# Antibody Fv variants against phospholipase A2 OS2

The target is phospholipase A2 OS2 from Oxyuranus scutellatus scutellatus.

Target sequence: NLAQFGFMIRCANGGSRSPLDYTDYGCYCGKGGRGTPVDDLDRCCQVHDECYGEAEKRLGCSPFVTLYSWKCYGKAPSCNTKTDCQRFVCNCDAKAAECFARSPYQKKNWNINTKARCK

Starting Fv, with heavy (HC) and light (LC) chains each numbered sequentially: VH: QVQLVQSGAEVKKPGSSVKVSCKASGGIFSDDTISWVRQAPGQGLEYLGYILPRYGYANYNEKFKGRVTITADKSTSTAYMELSSLRSEDTAVYYCARELLGRRMFGLSLAVWGQGTMVTVSS VL: DVVMTQSPLSLPVTLGQPASISCRSSQSDPSILPFIVLNWFQQRPGQSPRRLIYKWSNRDSGVPDRFSGSGSGTDFTLKISRVEAEDVGVYYCMQVLLTTATFGQGTKLEIK

Computed backbone of the complex, before any changes:
């Protein structure tokens, strides 16, 4: 679920950046969106949005509220799942958390005017 | 334009139930989070709970668990809050509030508020 | 359960002077503190609440830049650099922790 995703983000970055910094970033992070991603981090969020969309359409999952099993090994979030939905959603979140950790964070892209910039 | 319009004022007797509606316009209702907040006369704000219309998933403040039910009808873009076993202490203005984007991350912010619905509980 | 404590509860201010409202969370678990989100709301007399500040320091659209939010951990502050007559009302902080939200008790700002 979304709370578990927040803890995965913390796992992947070793606590160096709060998961809350990703809740209103660029065109895609923390919100569904459109347009060209503004940077690499925003593209991580676009891919995550598409992954959730695939979970909903192909498997009928509810990604925001799907409770899965996972553990943090070092800085590697690892899914330990039993159902197709849990596994798929958990993998969406793990890939995004690792993508966030390796992508530069640019403060100028926090809380942008999406109506003007995300066409 | 993003808006929330609530149903009109209600007067209820103790022990009955009330169901307040909150119609959303603008934005995408299924991607929203609709929260409910109340305010007794002369008092502060009190959070009741929320619903994710996309999944029909509701979450409640523990204080009201068992008495409050929050639902949504995606076909009419309308959320509902029902409070049962009414007492005089439930006299309050009830507000709905919304997020403009689905909560992909934790972070309720109550971006847009309805006009409020006065519910009076008296014998 | 988490309690949000606002200080002061009543805030008389002279026009043009600064105002400061504090909000403190009773949450003490260090592992949870980084997940606390704080929002501020203004309720003018006879009106619905309106969001002023979200996610600690982001001003909402149409909110004057004399309003600013700050803080982290368990201690948060709303500042008004120069109070105007239209600022009269009650100000609420709201903590969001994961899926739960808690309001402070409110601070009534008045012109003295």
């Amino acid at each position: 679920n979304l709370a578990q995703f927040g803890f995965m983000i913390r796992c992947a970055n070793g606590g160096s950046r709060s998961p809350l910094d990703y809740t209103d970033y660029g065109c895609y992070c923390g919100k569904g969106g459109r347009g060209t991603p503004v940077d690499d981090l925003d593209r991580c969020c676009q891919v995550h949005d598409e992954c959730y969309g695939e979970a909903e359409k192909r498997l009928g999952c509810s990604p925001f509220v799907t409770l899965y099993s996972w553990k943090c090994y070092g800085k590697a979030p690892s899914c330990n799942t039993k159902t197709d939905c849990q596994r798929f959603v958990c993998n969406c979140d793990a890939k995004a958390a690792e993508c966030f950790a390796r992508s530069p964070y640019q403060k100028k892209n926090w809380n942008i005017n999406t109506k003007a910039r995300c066409k | 334009q993003v808006q929330l319009v609530q149903s009109g004022a209600e007067v209820k007797k103790p022990g009955s139930s009330v169901k307040v509606s909150c119609k959303a316009s603008g934005g995408i209702f299924s991607d929203d989070t609709i929260s409910w907040v109340r305010q007794a006369p002369g008092q502060g704000l009190e959070y009741l709970g929320y619903i994710l219309p996309r999944y029909g998933y509701a979450n409640y403040n523990e204080k009201f668990k068992g008495r409050v039910t929050i639902t949504a009808d995606k076909s009419t873009s309308t959320a509902y809050m029902e409070l049962s076993s009414l007492r005089s202490e439930d006299t309050a203005v009830y507000y709905c509030a919304r997020e403009l984007l689905g909560r992909r991350m934790f972070g309720l912010s109550l971006a847009v508020w309805g006009q409020g619905t006065m519910v009076t509980v008296s014998s | 359960d988490v309690v949000m404590t606002q200080s002061p509860l009543s805030l008389p201010v002279t026009l043009g002077q600064p105002a400061s409202i504090s909000c403190r969370s009773s949450q003490s678990d260090p592992s949870i503190l980084p997940f606390i989100v704080l929002n501020w709301f203004q309720q003018r007399p006879g009106q619905s609440p309106r969001r002023l500040i979200y996610k600690w320091s982001n001003r909402d659209s149409g909110v004057p830049d004399r309003f600013s939010g700050s803080g982290s951990g368990t201690d948060f502050t709303l500042k008004i650099s120069r109070v105007e007559a239209e600022d009269v009302g009650v100000y609420y902080c709201m903590q969001v922790l994961l899926t739960t939200a808690t309001f402070g008790q409110g601070t009534k700002l008045e012109i003295k």

All structures and binding outcomes here are computed predictions, and none comes from a measurement.

(1) HC Y55I, in CDR-H2, underperforms the starting sequence by a wide margin in silico. HC Tyr55 hydrogen-bonds to target Glu56 and lies against target Ser62, Pro63 and Phe64. With isoleucine, the model cannot place the Fv reliably, so there are no new contacts to compare. A short, branched side chain probably replaces neither the hydroxyl that reaches the glutamate nor the ring that covers the loop. The starting design remains the parent sequence.

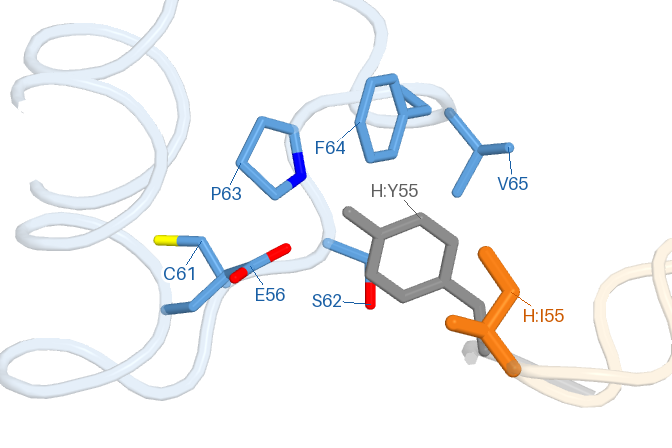
HC Y55I beside target Glu56 and Cys61 to Val65, with the old side chain in gray, the new one in orange and target residues in blue. In every panel, a dashed line is a polar contact in that particular model; the discussion ignores those that don't recur across predictions.

(2) HC Y55L comes out far behind the parent sequence in the prediction. Leucine branches farther from the backbone than isoleucine, yet it too yields no dependable binding mode. Neither can hydrogen-bond to target Glu56 through its side chain or lay a flat face on the nearby loop, which suggests that hydrophobic bulk alone is not enough here.

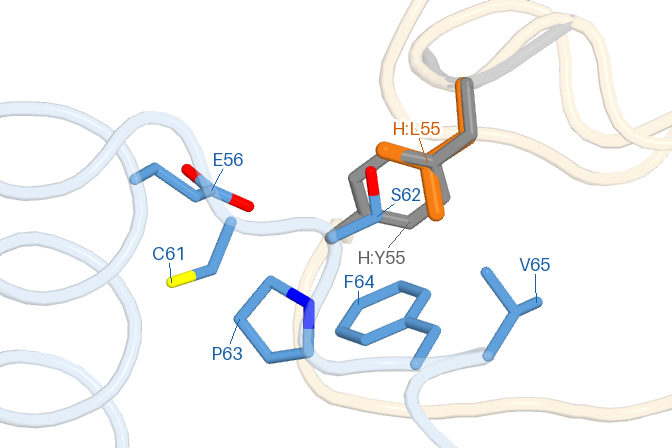
HC Y55L laid onto the parent pose, with target Glu56, Ser62, Pro63 and Phe64.

(3) For LC Y54F, a framework substitution, the predicted effect is neutral. Removing the hydroxyl removes a hydrogen bond to target Asn111, and the phenylalanine has no persistent contact of its own. The bond appears to contribute little, as is common when water can satisfy the same polar groups. The parent sequence is unchanged.

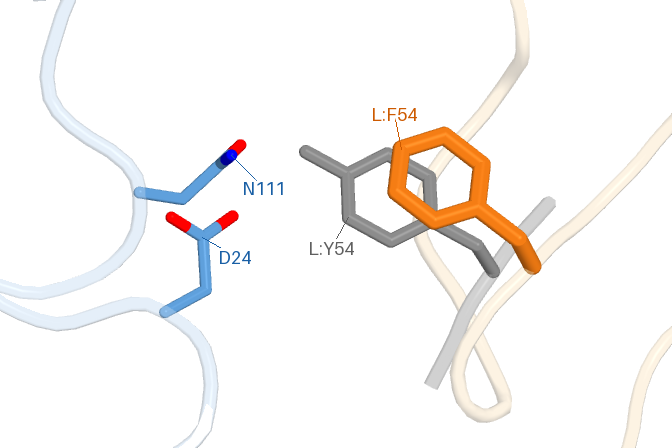
LC Y54F with target Asp24 and Asn111.

(4) LC N58A, in CDR-L2, performs about as well as the parent sequence in silico. The asparagine hydrogen-bonds to target Trp110, whereas the alanine only grazes target Asn111. Nearby, LC Lys55 gains contact with target Asp24. Either the lost bond matters little or the new contact offsets it, and the substitution is not carried forward.

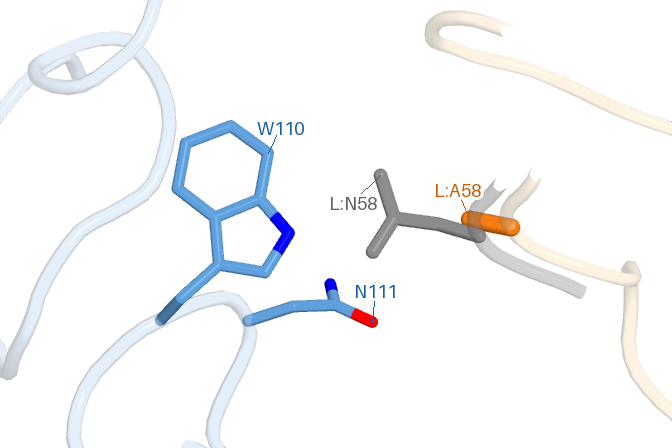
LC N58A with target Trp110 and Asn111.

(5) The predicted effect of HC Y57H, in CDR-H2, is negative. HC Tyr57 rests against target Val65, and the histidine candidate has no reliably modelled complex. A smaller, more polar ring may cover the valine less well, at a cost that this version of the interface cannot absorb. Tyrosine stays.

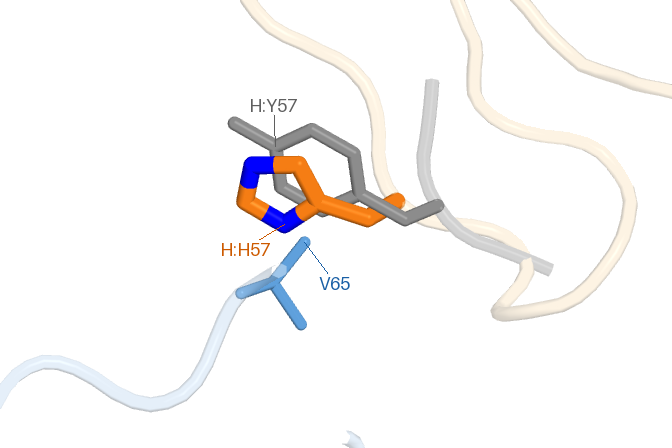
HC Y57H next to target Val65.

(6) LC F35I, in CDR-L1, underperforms the parent sequence in silico. The phenylalanine sits against Gly6 and Phe7 of the target's N-terminal helix and against target Pro19, while the placement of the isoleucine candidate is uncertain. Glycine leaves a shallow patch on a helix that a flat ring can cover, and isoleucine plausibly lacks the shape and reach to do so.

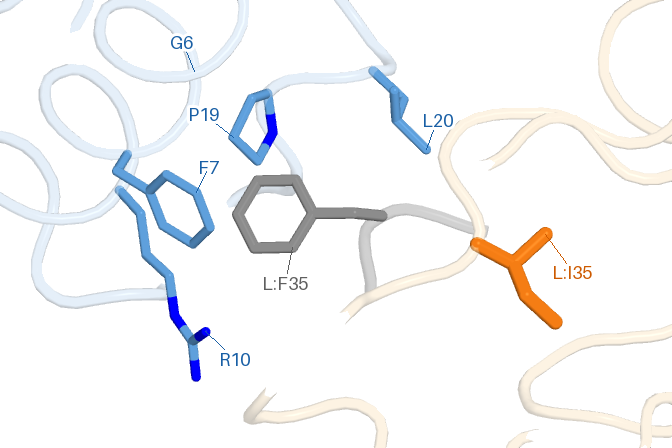
LC F35I laid onto the parent pose, with target Gly6, Phe7, Arg10, Pro19 and Leu20.

(7) HC G102N, in CDR-H3, comes out ahead in the prediction. The glycine only brushes target Gly30 and Phe64, whereas the asparagine hydrogen-bonds to the backbone of target Thr23 and fits against both Thr23 and Gly30. Contacts change along the rest of the loop as well. HC Leu100 now meets target Lys31, HC Leu101 meets target Phe64, and HC Arg103 forms a backbone-to-backbone hydrogen bond with target Gly30. In exchange, HC Arg104, Met105 and Phe106 lose their contacts with target Phe64, Phe5 and Leu20, respectively. The amide seems to anchor a different seating of CDR-H3, so the gain may reach beyond its own bond. This candidate becomes the parent sequence.

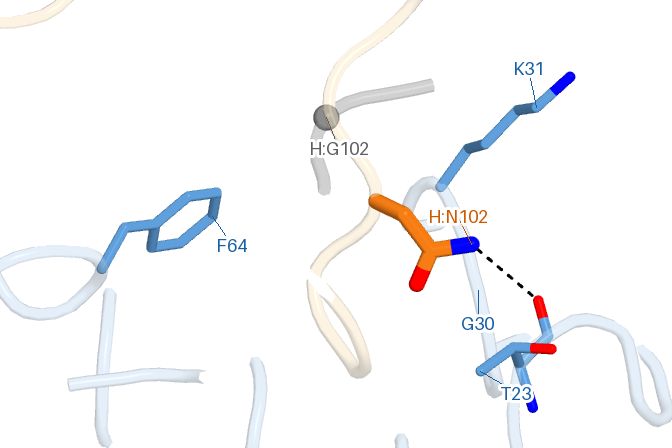
HC G102N with target Thr23, Gly30, Lys31 and Phe64.

(8) HC Y57H, now made alongside HC Asn102, comes out level with the parent sequence in the prediction. Histidine keeps the contact with target Val65, while HC Arg54 gains contact with target Phe64 and HC Arg103 loses it with target Gly32. The same substitution is unfavorable in candidate 5, so the reseated CDR-H3 may make the interface less dependent on this ring. With no clear gain, tyrosine is retained.

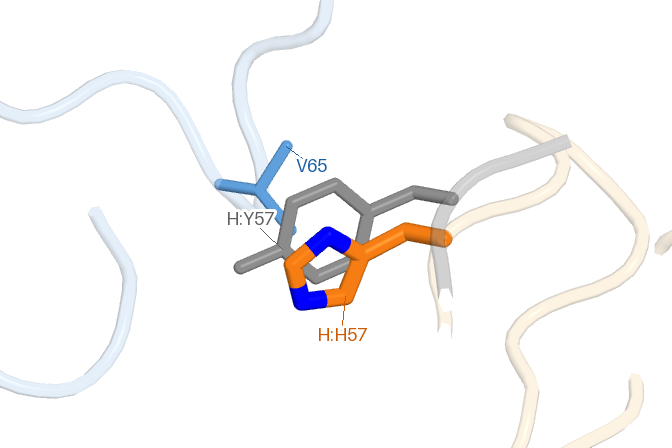
HC Y57H with target Val65.

(9) For HC R54D, in CDR-H2, the predicted effect is strongly negative. HC Arg54 forms a salt bridge with target Glu56, and with aspartate the model finds no trustworthy arrangement of the complex. Charge reversal is the likely cause, since it removes the bridge and brings a carboxylate toward the same glutamate that HC Tyr55 engages.

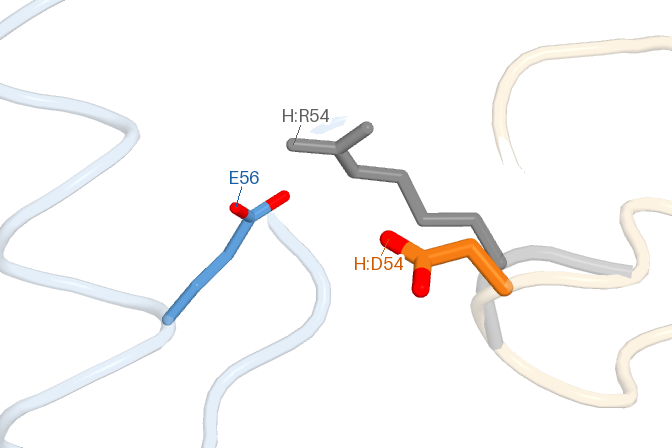
HC R54D laid onto the parent pose, with target Glu56.

(10) HC L101G, in CDR-H3, comes out behind in the prediction. The leucine leans on target Phe64, and glycine makes no lasting contact. HC Asn102 also gives up its bond to the target Thr23 backbone and its contact with target Gly30, and HC Leu100 leaves target Lys31. New hydrogen bonds link the backbones of HC Asn102 and target Gly32, the LC Pro34 backbone and target Ser18, and LC Tyr54 and target Asn111, but they evidently do not compensate. Leucine probably supplies hydrophobic contact and also restrains a loop that glycine makes more flexible.

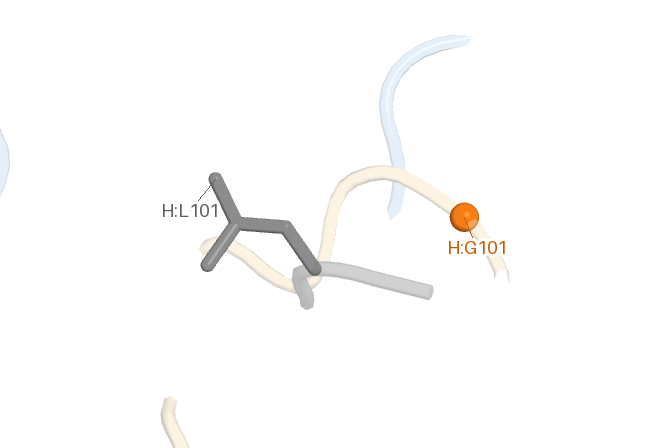
HC L101G with the parent binder laid onto the new pose and no target residue near enough to draw.

(11) HC R104I, in CDR-H3, outperforms the parent sequence in silico. In the parent, the arginine forms a salt bridge with target Asp49 and hydrogen-bonds to target His48 and the backbones of target Tyr28 and Cys45. It also lies against target Tyr22, Thr23, Cys29 and Cys45. Isoleucine gives up that polar network, keeps target Tyr22 and Thr23, and adds target Phe100. One reading is that stripping water from the arginine costs more than its bonds repay, while a compact hydrophobe suits the aromatic wall of the pocket. The substitution joins HC G102N in the parent sequence.

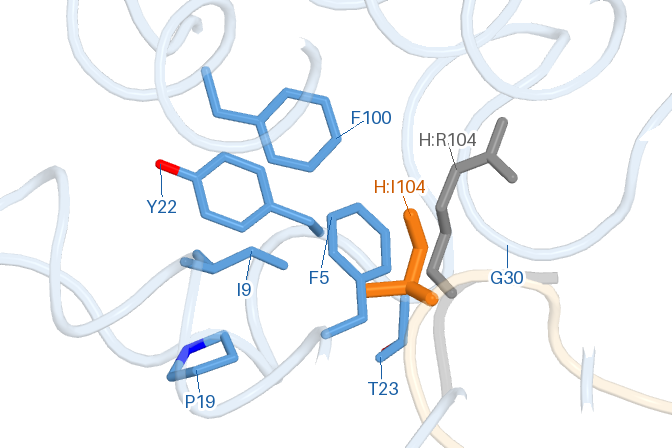
HC R104I among target Phe5, Ile9, Pro19, Tyr22, Thr23, Gly30 and Phe100.

(12) With HC Y55H, the candidate falls far behind the parent sequence in the prediction. The tyrosine here hydrogen-bonds to target Glu56 and lies along both that residue and target Ser62 to Val65. Histidine gives no well-defined complex, although it is aromatic and can donate a hydrogen bond. Taken with isoleucine and leucine, this suggests that the site needs the length of tyrosine as well as its ring and polar tip.

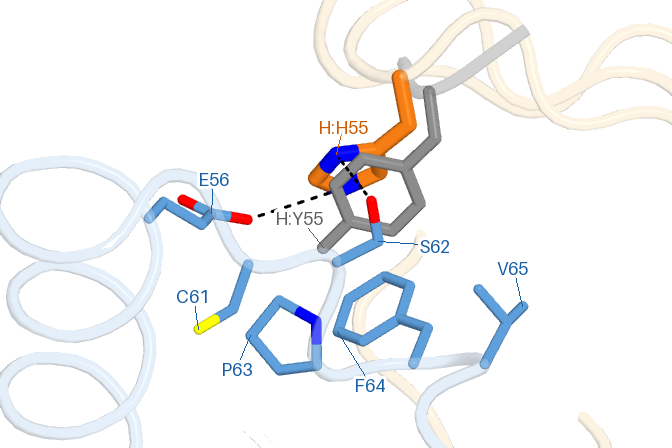
HC Y55H with target Glu56 and the loop from Cys61 to Val65.

(13) The predicted effect of HC G107L, in CDR-H3, is strongly positive. The glycine has no stable contact, and the leucine only skims target Leu20 and Thr23, while LC Pro34 gains contact with target Arg10. These small changes do not explain so large a gain. Leucine may stiffen the loop or support it from within the Fv, but that is conjecture. The candidate becomes the new parent sequence.

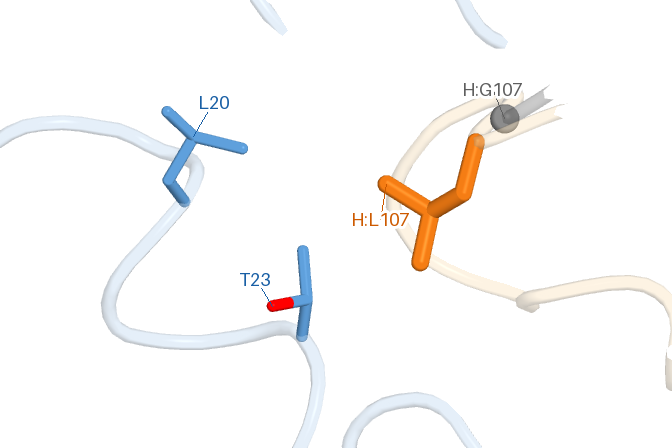
HC G107L with target Leu20 and Thr23.

(14) LC I32L, in CDR-L1, roughly matches the parent sequence in silico. Both isomers sit against target Phe7, which apparently accepts either branching pattern in an aliphatic partner of this size. Isoleucine is kept.

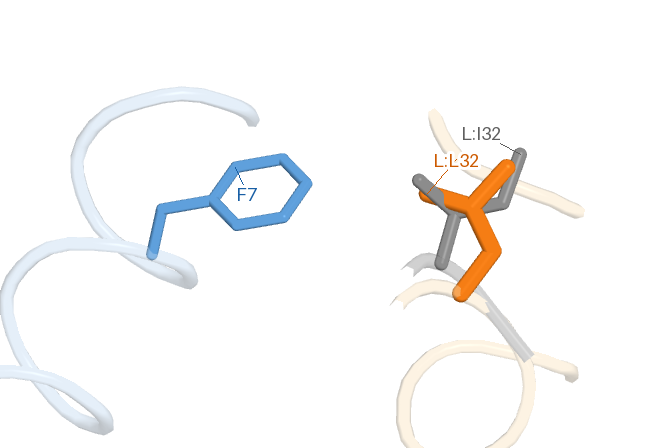
LC I32L beside target Phe7.

(15) HC F106L, in CDR-H3, makes little difference to the prediction. The phenylalanine rests on target Leu2, which the leucine hardly reaches, and HC Met105 loses its contact with target Thr23. Neither contact seems decisive in this background. The substitution is not adopted.

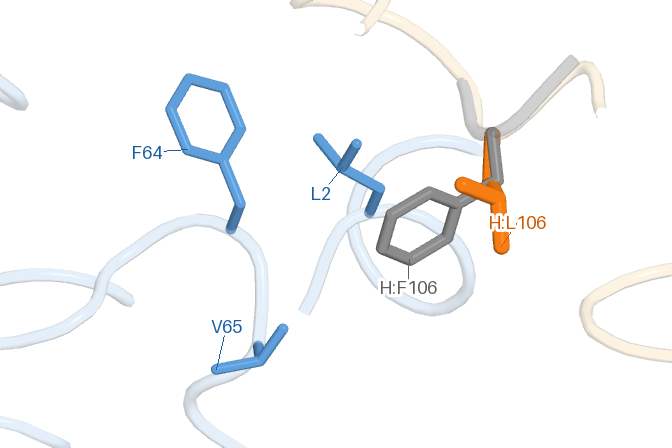
HC F106L with target Leu2, Phe64 and Val65.

(16) HC R103L, also in CDR-H3, underperforms in silico. Leucine preserves the backbone hydrogen bond to target Gly30 and the contacts with target Gly30 and Phe64. It touches target Lys31 in place of Gly32, and HC Arg54 loses contact with target Phe64. These modest shifts do not clearly account for the result, though the length or charge of arginine may suit this loop better. Arginine stays.

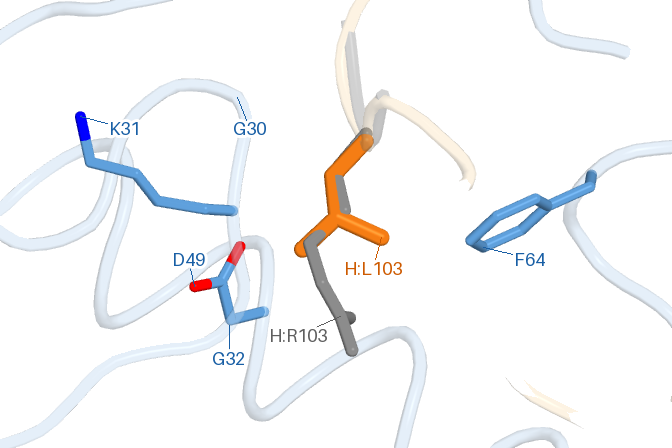
HC R103L with target Gly30, Lys31, Gly32, Asp49 and Phe64.

(17) LC P34E, in CDR-L1, comes out about even with the parent sequence in the prediction. The proline's contact with target Arg10 becomes a salt bridge, and the backbone of LC Ser31 gains a hydrogen bond to the same arginine. Desolvation and the loss of proline's rigidity may cancel the benefit of these bonds. The parent sequence keeps proline.

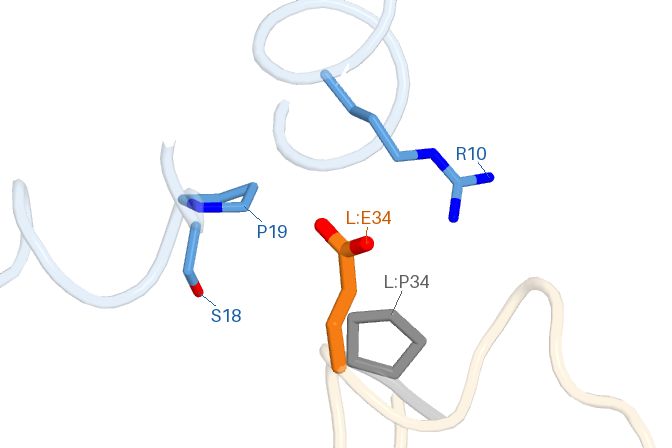
LC P34E with target Arg10, Ser18 and Pro19.

The best design overall is candidate 13, which carries HC G102N, R104I and G107L. It far outperforms the starting Fv in silico, and its interface is modelled with confidence.

Final sequence: VH: QVQLVQSGAEVKKPGSSVKVSCKASGGIFSDDTISWVRQAPGQGLEYLGYILPRYGYANYNEKFKGRVTITADKSTSTAYMELSSLRSEDTAVYYCARELLNRIMFLLSLAVWGQGTMVTVSS VL: DVVMTQSPLSLPVTLGQPASISCRSSQSDPSILPFIVLNWFQQRPGQSPRRLIYKWSNRDSGVPDRFSGSGSGTDFTLKISRVEAEDVGVYYCMQVLLTTATFGQGTKLEIK

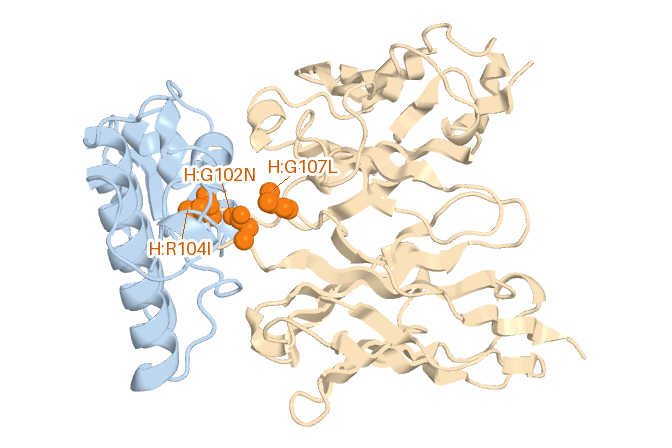
The final complex, with the target in pale blue, the Fv in pale orange and the side chains of HC Asn102, Ile104 and Leu107 as orange spheres.

Against this target, the predictions favor a CDR-H2 that holds target Glu56 and the loop around target Phe64, with a positive charge at HC position 54 and tyrosine at HC position 55. In CDR-H3, they favor leucine at HC 101 against target Phe64, a small amide at HC 102 bonded to the target Thr23 backbone, and arginine at HC 103 along target Gly30 and Gly32. HC 104 does better with a compact hydrophobe facing target Tyr22 and Phe100, and HC 107 with leucine than with glycine, despite little direct contact. On the light chain, the clearest preference is for an aromatic ring at LC 35, over target Gly6, Phe7 and Pro19.

The predictions disfavor an acidic residue at HC 54, isoleucine, leucine or histidine at HC 55, glycine at HC 101, leucine at HC 103 and isoleucine at LC 35. Histidine at HC 57 is tolerated in only one of the two backgrounds tried, so tyrosine is the safer choice. HC 106 and LC 32, 34, 54 and 58 accept the substitutions tried without clear gain. Adding polar bonds is not in itself a route to better predicted binding: a new salt bridge to target Arg10 changes little, and the design improves when the one to target Asp49 gives way to hydrophobic contact.